# Designing a nanobody against a DsrH/TusB family protein

The target is a DsrH/TusB family sulfur metabolism protein from Thalassolituus.

Target sequence: MTIHMLFSANQQTLSEASAMLKDKDTLLLVGNGCYLAEQVKHSNSLALSQDMAARGQTNTTIKLISDSEWVELVASSDQVISWLD

Starting nanobody, numbered sequentially rather than by an antibody scheme: QVQLVESGGGLVQAGGSLRLSCAASGFTISRGQVHWYRQAPGKEREWVAAIVRPEGSTHYADSVKGRFTISRDNAKNTVYLQMNSLKPEDTAVYYCNVYRIIRGSLGYDYWGQGTQVTVSA

Predicted structure:
Amino acid sequence: MTIHMLFSANQQTLSEASAMLKDKDTLLLVGNGCYLAEQVKHSNSLALSQDMAARGQTNTTIKLISDSEWVELVASSDQVISWLD
Amino acid sequence: QVQLVESGGGLVQAGGSLRLSCAASGFTISRGQVHWYRQAPGKEREWVAAIVRPEGSTHYADSVKGRFTISRDNAKNTVYLQMNSLKPEDTAVYYCNVYRIIRGSLGYDYWGQGTQVTVSA
């Protein structure tokens, strides 16, 4: 299972990451990536609660995880891919 | 080129302390997540601690909470694991691992060679 971490608010970058996502992979919104929460269509999608709150992103249905859960997710993954501008 | 070098392992008696270092070159260590793992002979690799975010948020496995402290010195591009109140069950090879952030490329996890910690009864 690969984790794709999206740090960018750029929709082109989300499109590139989405093209590489496999069904089992997780998309995690981090930092400015949280601004794209309403654009995400991948079923296994998460966002950091701290980062969502810091950006006022309260009107989304995306599942939120804590920093502790973020660390556990990374520690248990086979591969991590990061996307930023 | 990215390189991680662990150091600071050794032989200590139970109740003792050691400080491990993970020195990075070829990238800025504060721009990624740094994790410490350990592996004892015949056992699966176990996650120990992590430091994340530019401000240095720290996280620990339950088995080491209150005894181990992870820290980061950005000027030296180095992460430390201070291990206090060591127990024989802490005996393992300790590894640091970093996940760095690269635009449009695979984020590449990078492992050091490991440093042996042996805690005698």
């Amino acid at each position: 299972m690969t984790i794709h971490m999206l740090f960018s608010a750029n929709q082109q970058t989300l499109s590139e990451a989405s093209a590489m996502l496999k069904d089992k992979d997780t998309l995690l919104l981090v930092g400015n990536g949280c601004y794209l929460a309403e654009q995400v269509k991948h079923s296994n999608s998460l966002a950091l609660s701290q980062d969502m709150a810091a950006r006022g992103q309260t009107n989304t249905t995306i599942k939120l995880i804590s920093d502790s859960e973020w660390v556990e997710l990374v520690a248990s993954s086979d591969q991590v891919i990061s996307w930023l501008d | 080129q990215v390189q991680l070098v662990e150091s600071g392992g050794g032989l200590v008696q139970a109740g003792g302390s050691l400080r491990l270092s993970c020195a990075a070159s070829g990238f800025t260590i504060s721009r990624g997540q740094v994790h410490w793992y350990r592996q004892a002979p015949g056992k699966e690799r176990e996650w120990v601690a992590a430091i994340v975010r530019p401000e240095g948020s720290t996280h620990y496995a339950d088995s080491v909470k209150g005894r181990f402290t992870i820290s980061r010195d950005n000027a030296k591009n180095t992460v430390y694991l201070q291990m206090n109140s060591l127990k024989p069950e802490d005996t393992a090879v300790y590894y640091c691992n970093v996940y760095r952030i690269i635009r449009g490329s695979l984020g590449y996890d990078y492992w050091g060679q490991g440093t042996q910690v042996t805690v005698s009864a």

Every structure here is a computed model, and every binding outcome is a prediction drawn from those models, not a measurement.

## CDR1 and CDR2 at the target's helices

What does V52I do in CDR2? The binder's Val52 rests against target Trp70.

Result: Predicted affinity rises, and this becomes the working design. Ile52 keeps Trp70 and also reaches target Asp67 and Val71, so its extra carbon probably fills space along the helix.

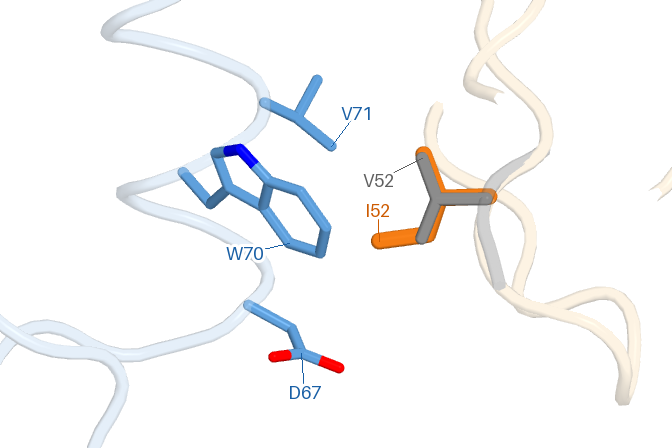
V52I beside target Asp67, Trp70 and Val71, with the old side chain gray, the new one orange and target residues blue. In every panel, a dashed line is a polar contact in that particular model; the text follows the consensus of the predictions, so the two can differ.

How does Q33V fare in CDR1? The binder's Gln33 also lies against target Trp70.

Result: A large predicted loss, so Gln33 stays. Valine touches target Trp70 and Met5, while CDR3 gains a contact with target Ser82 but loses Phe7 and Ile81. A short, branched side chain here may disturb how the neighboring loop sits.

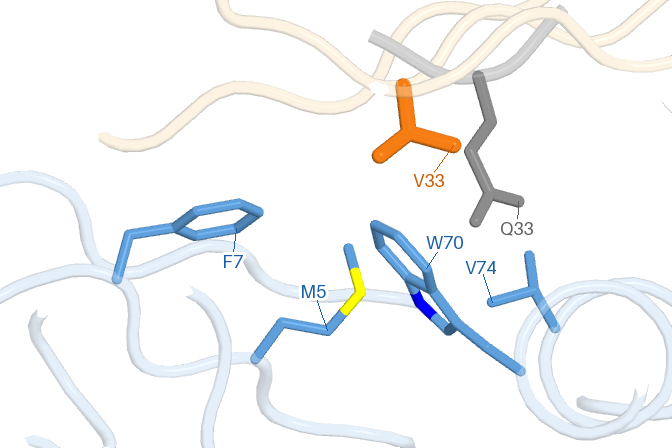
Q33V with target Met5, Phe7, Trp70 and Val74.

What happens with H59R? In CDR2, the binder's His59 lies across target Asp67, Ser68 and Val71.

Result: Computed binding goes down, and His59 is retained. Arginine hydrogen-bonds to Ser68 and keeps Val71, but loses Asp67 despite their opposite charges. The compact ring seems to fit this surface better.

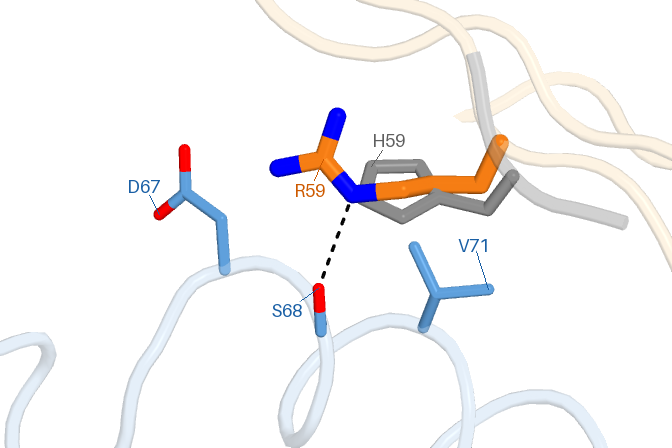
H59R with target Asp67, Ser68 and Val71.

What about H35D together with R53K? The binder's His35 touches target Val74, while its Arg53 forms salt bridges with target Asp51 and Asp67 and leans on Trp70.

Result: Predicted affinity falls sharply, and neither mutation is kept. The model cannot place this variant reliably. Aspartate may be costly beside a hydrophobic valine, or lysine may bridge two acids less well than arginine, but this trial cannot separate the two.

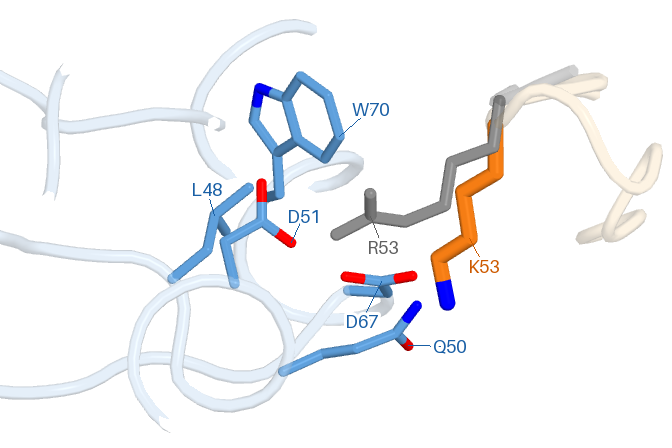
R53K laid onto the earlier design's pose, near target Asp51, Asp67 and Trp70.

## CDR3 along the strand, and position 35

What does L106F bring to CDR3? The binder's Leu106 sits against target Ile81 and Trp83.

Result: Computed binding is about the same, and the working design keeps leucine. Phenylalanine meets the same two residues, suggesting that the site has room for a ring but no need of one.

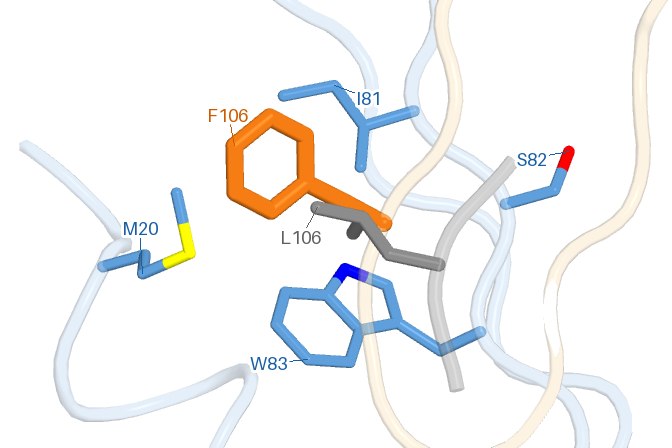
L106F with target Met20, Ile81, Ser82 and Trp83.

How do I101V and G107Y work as a pair? The binder's Ile101 touches target Phe7 and Leu84, and its Gly107 makes a backbone-to-backbone hydrogen bond with target Ser82.

Result: The pair ranks lower and is dropped. Val101 reaches only Leu84, Tyr107 finds no stable partner, and the binder's Leu106 loses target Ile81. Bulk at 107 may disrupt the backbone pairing, though the shorter side chain at 101 could also be responsible.

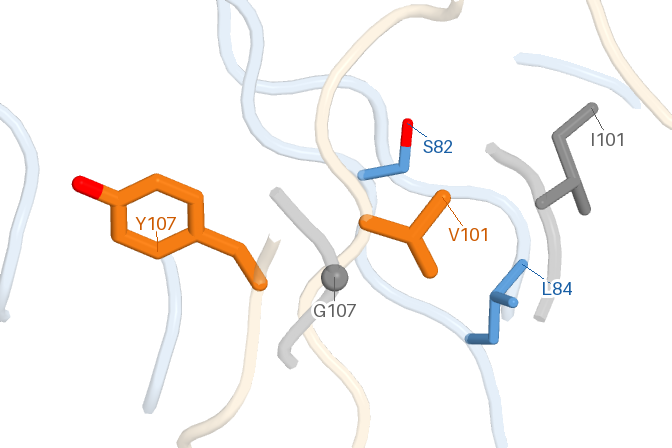
I101V and G107Y near target Ser82 and Leu84, with the old binder laid onto the new pose.

What follows from combining H35I and L106P? The binder's His35 contacts target Val74, and its Leu106 contacts target Ile81 and Trp83.

Result: A predicted gain, and both mutations enter the working design. Each new residue keeps its predecessor's partners. The binder's Trp47, Tyr99 and Arg100 pick up target Glu72, Met5 and Phe7, respectively, while its Ile101 draws away from Phe7 and Leu84. Isoleucine may suit the nonpolar Val74, and proline may stiffen the loop, but this trial credits neither alone.

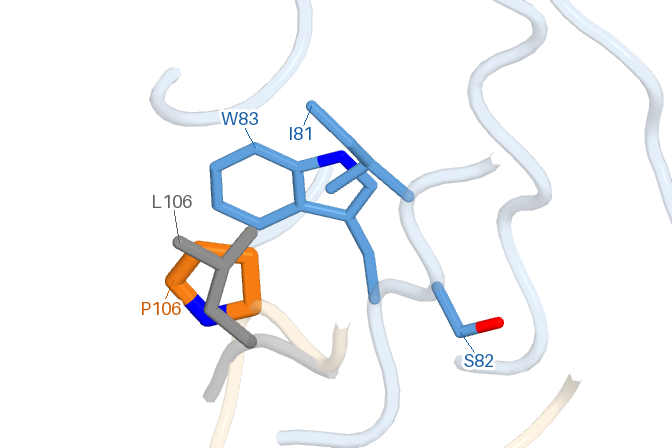
L106P with target Ile81, Ser82 and Trp83.

## The acidic pair and the hydrophobic patches

What does R53S do on its own? The binder's Arg53 is salt-bridged to target Asp51 and Asp67.

Result: Computed binding goes down steeply, so arginine stays. No dependable pose emerges. Serine is neutral and too short to span the two aspartates, which suggests that these salt bridges anchor the binder.

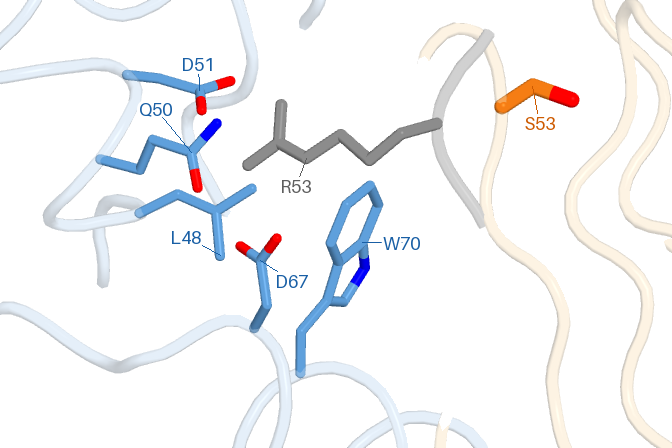
R53S laid onto the earlier design's pose, near target Asp51, Asp67 and Trp70.

How does I35L compare? The binder's Ile35 rests on target Val74.

Result: Predicted affinity holds about level, and Ile35 remains. Leucine touches Val74 and adds target Ala75. Either aliphatic shape appears to serve this patch.

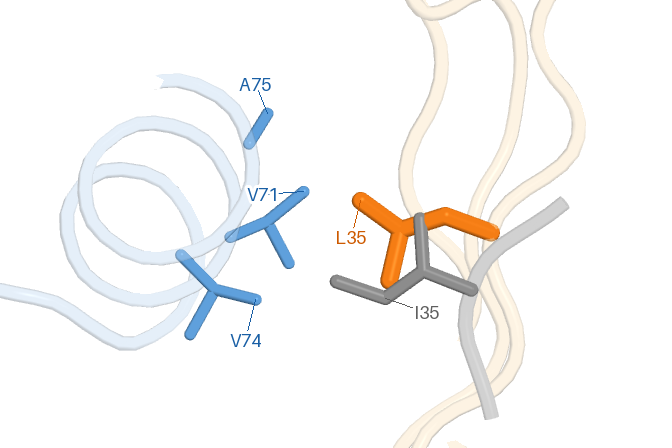
I35L with target Val71, Val74 and Ala75.

What happens when P106L restores the original residue? The binder's Pro106 lies against target Ile81 and Trp83.

Result: The variant ranks about the same, and the working design keeps proline. Leucine makes the same contacts. Since undoing the proline costs little or nothing, H35I probably supplied the earlier pair's predicted gain.

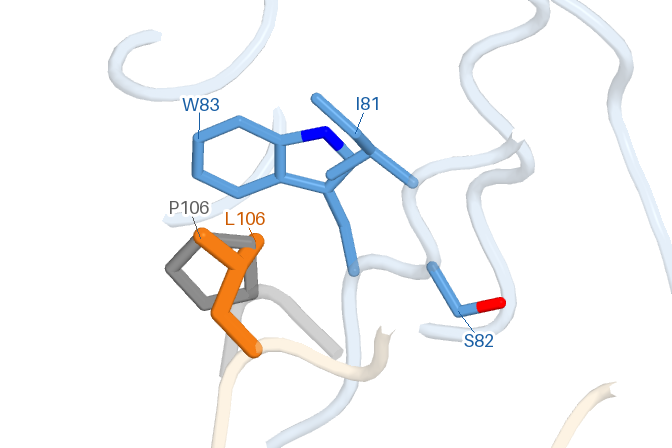
P106L with target Ile81, Ser82 and Trp83.

What does I52L do with the same atoms rearranged? The binder's Ile52 spans target Asp67, Trp70 and Val71.

Result: Predicted affinity decreases, so Ile52 stays. Leucine loses Asp67, and the binder shifts. CDR3 forms new polar contacts, including a salt bridge from Arg103 to target Glu16, but the binder's Gln33, Ile35 and Trp47 lose target Trp70, Val74 and Ala75, respectively. The site seems to prefer isoleucine's combination of length and early branching.

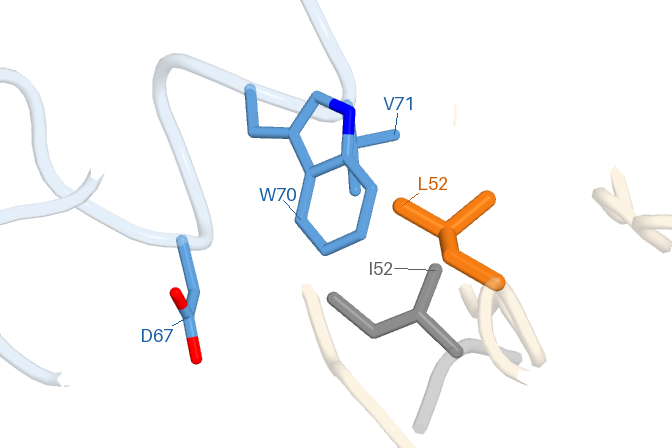
I52L with target Asp67, Trp70 and Val71.

How does A50L fare alongside I101N? In CDR2, the binder's Ala50 sits against target Val71, while its Ile101 only grazes target Leu84.

Result: The variant ranks far lower and is discarded. Its position on the target is too uncertain to read contacts from. Leucine may crowd a gap sized for alanine, or asparagine may unsettle CDR3.

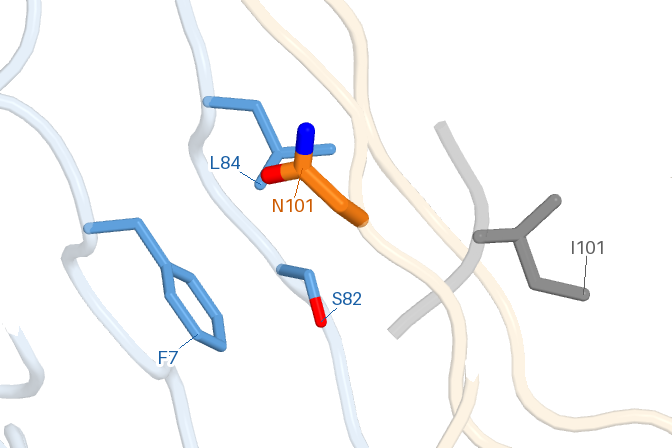
I101N laid onto the earlier design's pose, near target Phe7, Ser82 and Leu84.

What does Q33E change? The binder's Gln33 leans on target Trp70, and glutamate has nearly the same shape with a negative charge.

Result: Predicted affinity increases, and Glu33 joins the working design. It touches the same tryptophan and forms no new salt bridge with the target, so the contacts do not explain the gain.

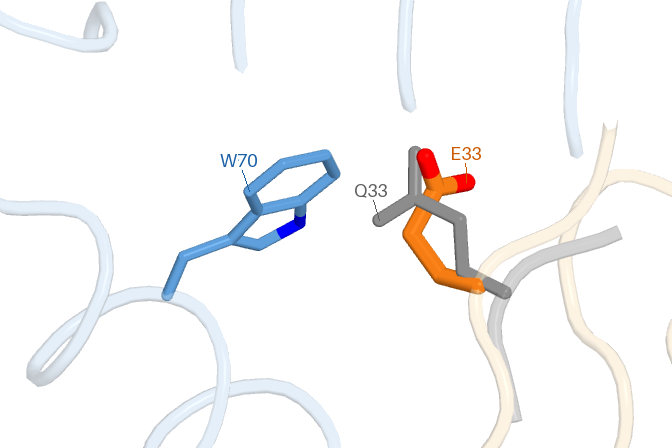
Q33E beside target Trp70.

## The binder's loops around the target's strand and tail

What is the effect of D109L? Near the end of CDR3, the binder's Asp109 just brushes target Val80.

Result: A predicted loss, and aspartate stays. Leucine touches target Gln79, while the binder's Ser105 loses its hydrogen bond to the backbone of target Leu84. Aspartate may help hold the loop's shape.

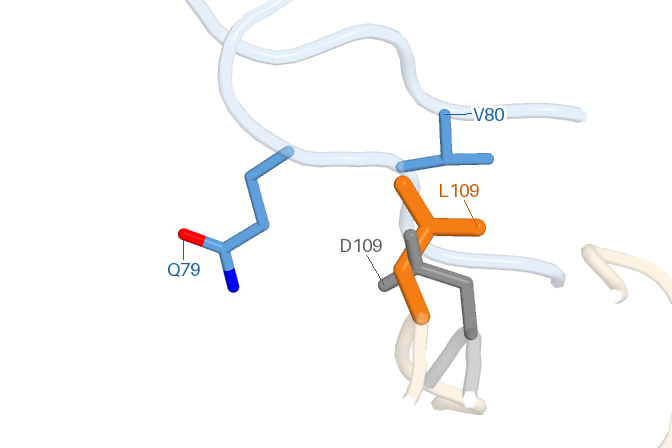
D109L with target Gln79 and Val80.

What happens with R53Y and Y99H together? The binder's Arg53 pairs with target Asp51 and Asp67 and touches Trp70. Its Tyr99, in CDR3, contacts target Val74 and Val80 and has a backbone hydrogen bond with Ser82.

Result: Computed binding goes down by a wide margin, and both are rejected. The binder moves, carrying Tyr53 over to target Phe7 and Leu84 and leaving His99 without a consistent partner. Losing the salt bridges is a plausible cause, as with R53S, but losing Tyr99 may contribute.

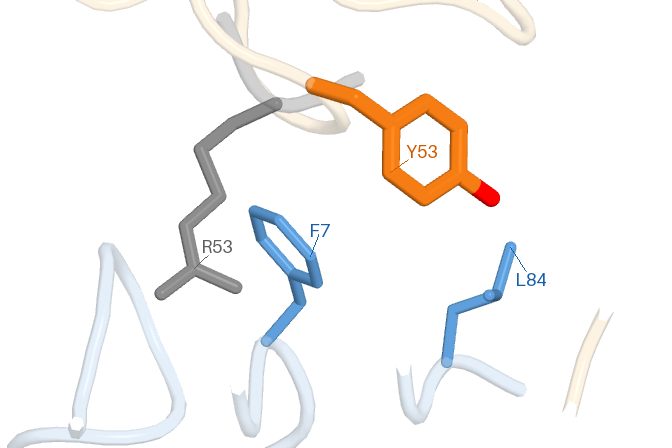
R53Y near target Phe7 and Leu84, with the old binder laid onto the new pose.

How does S105G play out? The binder's Ser105 hydrogen-bonds to the backbone of target Leu84.

Result: The variant ranks higher and becomes the working design. Glycine only skims target Ser82, Trp83 and Leu84, and the binder's Pro106 loses target Ile81, but its Arg100 gains a backbone hydrogen bond with Ser82. Glycine's flexibility may let the loop settle along the strand.

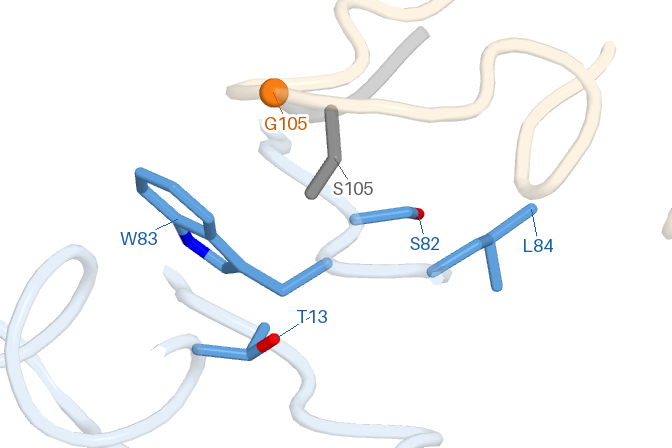
S105G with target Thr13, Ser82, Trp83 and Leu84.

What does D109I do in this setting? The binder's Asp109 now rests against target Val80.

Result: Predicted affinity falls a long way, so Asp109 remains. Isoleucine keeps Val80, but the binder's Arg100 loses its bond to target Ser82 and its Ile52 loses target Val71. As with leucine, a hydrophobic residue here costs a hydrogen bond elsewhere in CDR3, again suggesting that aspartate supports the loop.

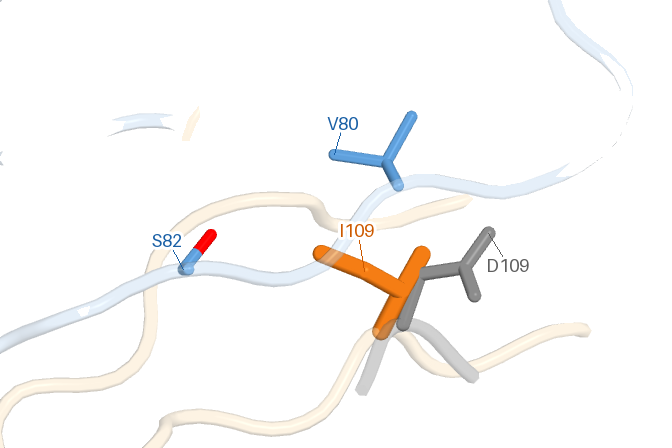
D109I with target Val80 and Ser82.

What about G104N? In CDR3, the binder's Gly104 makes only light contact with target Leu84 and Asp85.

Result: Computed binding goes down, and glycine stays. Asparagine makes no lasting contact with the target, so it may restrict the loop while offering nothing in return.

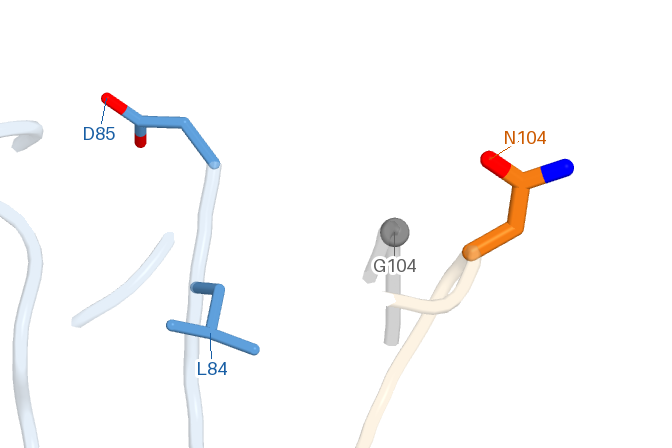
G104N with target Leu84 and Asp85.

## The whole interface

The best design overall carries Q33E, H35I, V52I, S105G and L106P. It ranks far higher than the starting nanobody, and its interface is modeled with confidence.

Final sequence: QVQLVESGGGLVQAGGSLRLSCAASGFTISRGEVIWYRQAPGKEREWVAAIIRPEGSTHYADSVKGRFTISRDNAKNTVYLQMNSLKPEDTAVYYCNVYRIIRGGPGYDYWGQGTQVTVSA

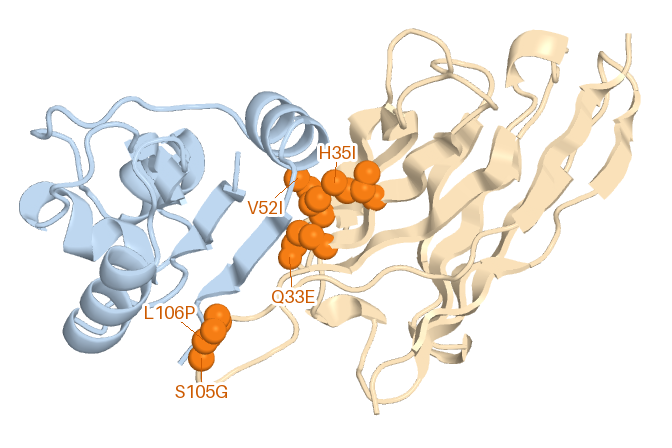
The final complex, with the target pale blue, the binder pale orange and the side chains that differ from the start as orange spheres.

On the target's helices, the predictions favor binder Arg53 bridging Asp51 and Asp67, supported by closely fitting side chains. These are Ile52 across target Asp67, Trp70 and Val71, His59 by Ser68, Glu33 on Trp70, and isoleucine or leucine at 35 on Val74. The binder's Trp47, Ala50 and Tyr99 also cover this face, though none was tested alone.

Along the strand, the predictions favor a CDR3 whose backbone bonds to target Ser82 through Arg100 and Gly107, with glycines at 104 and 105 and aspartate at 109. Binder position 106, against target Trp83, accepts leucine, phenylalanine or proline.

They weigh against replacing the binder's Arg53, and against valine at 33, leucine at 52, arginine at 59, asparagine at 104, and leucine or isoleucine at 109.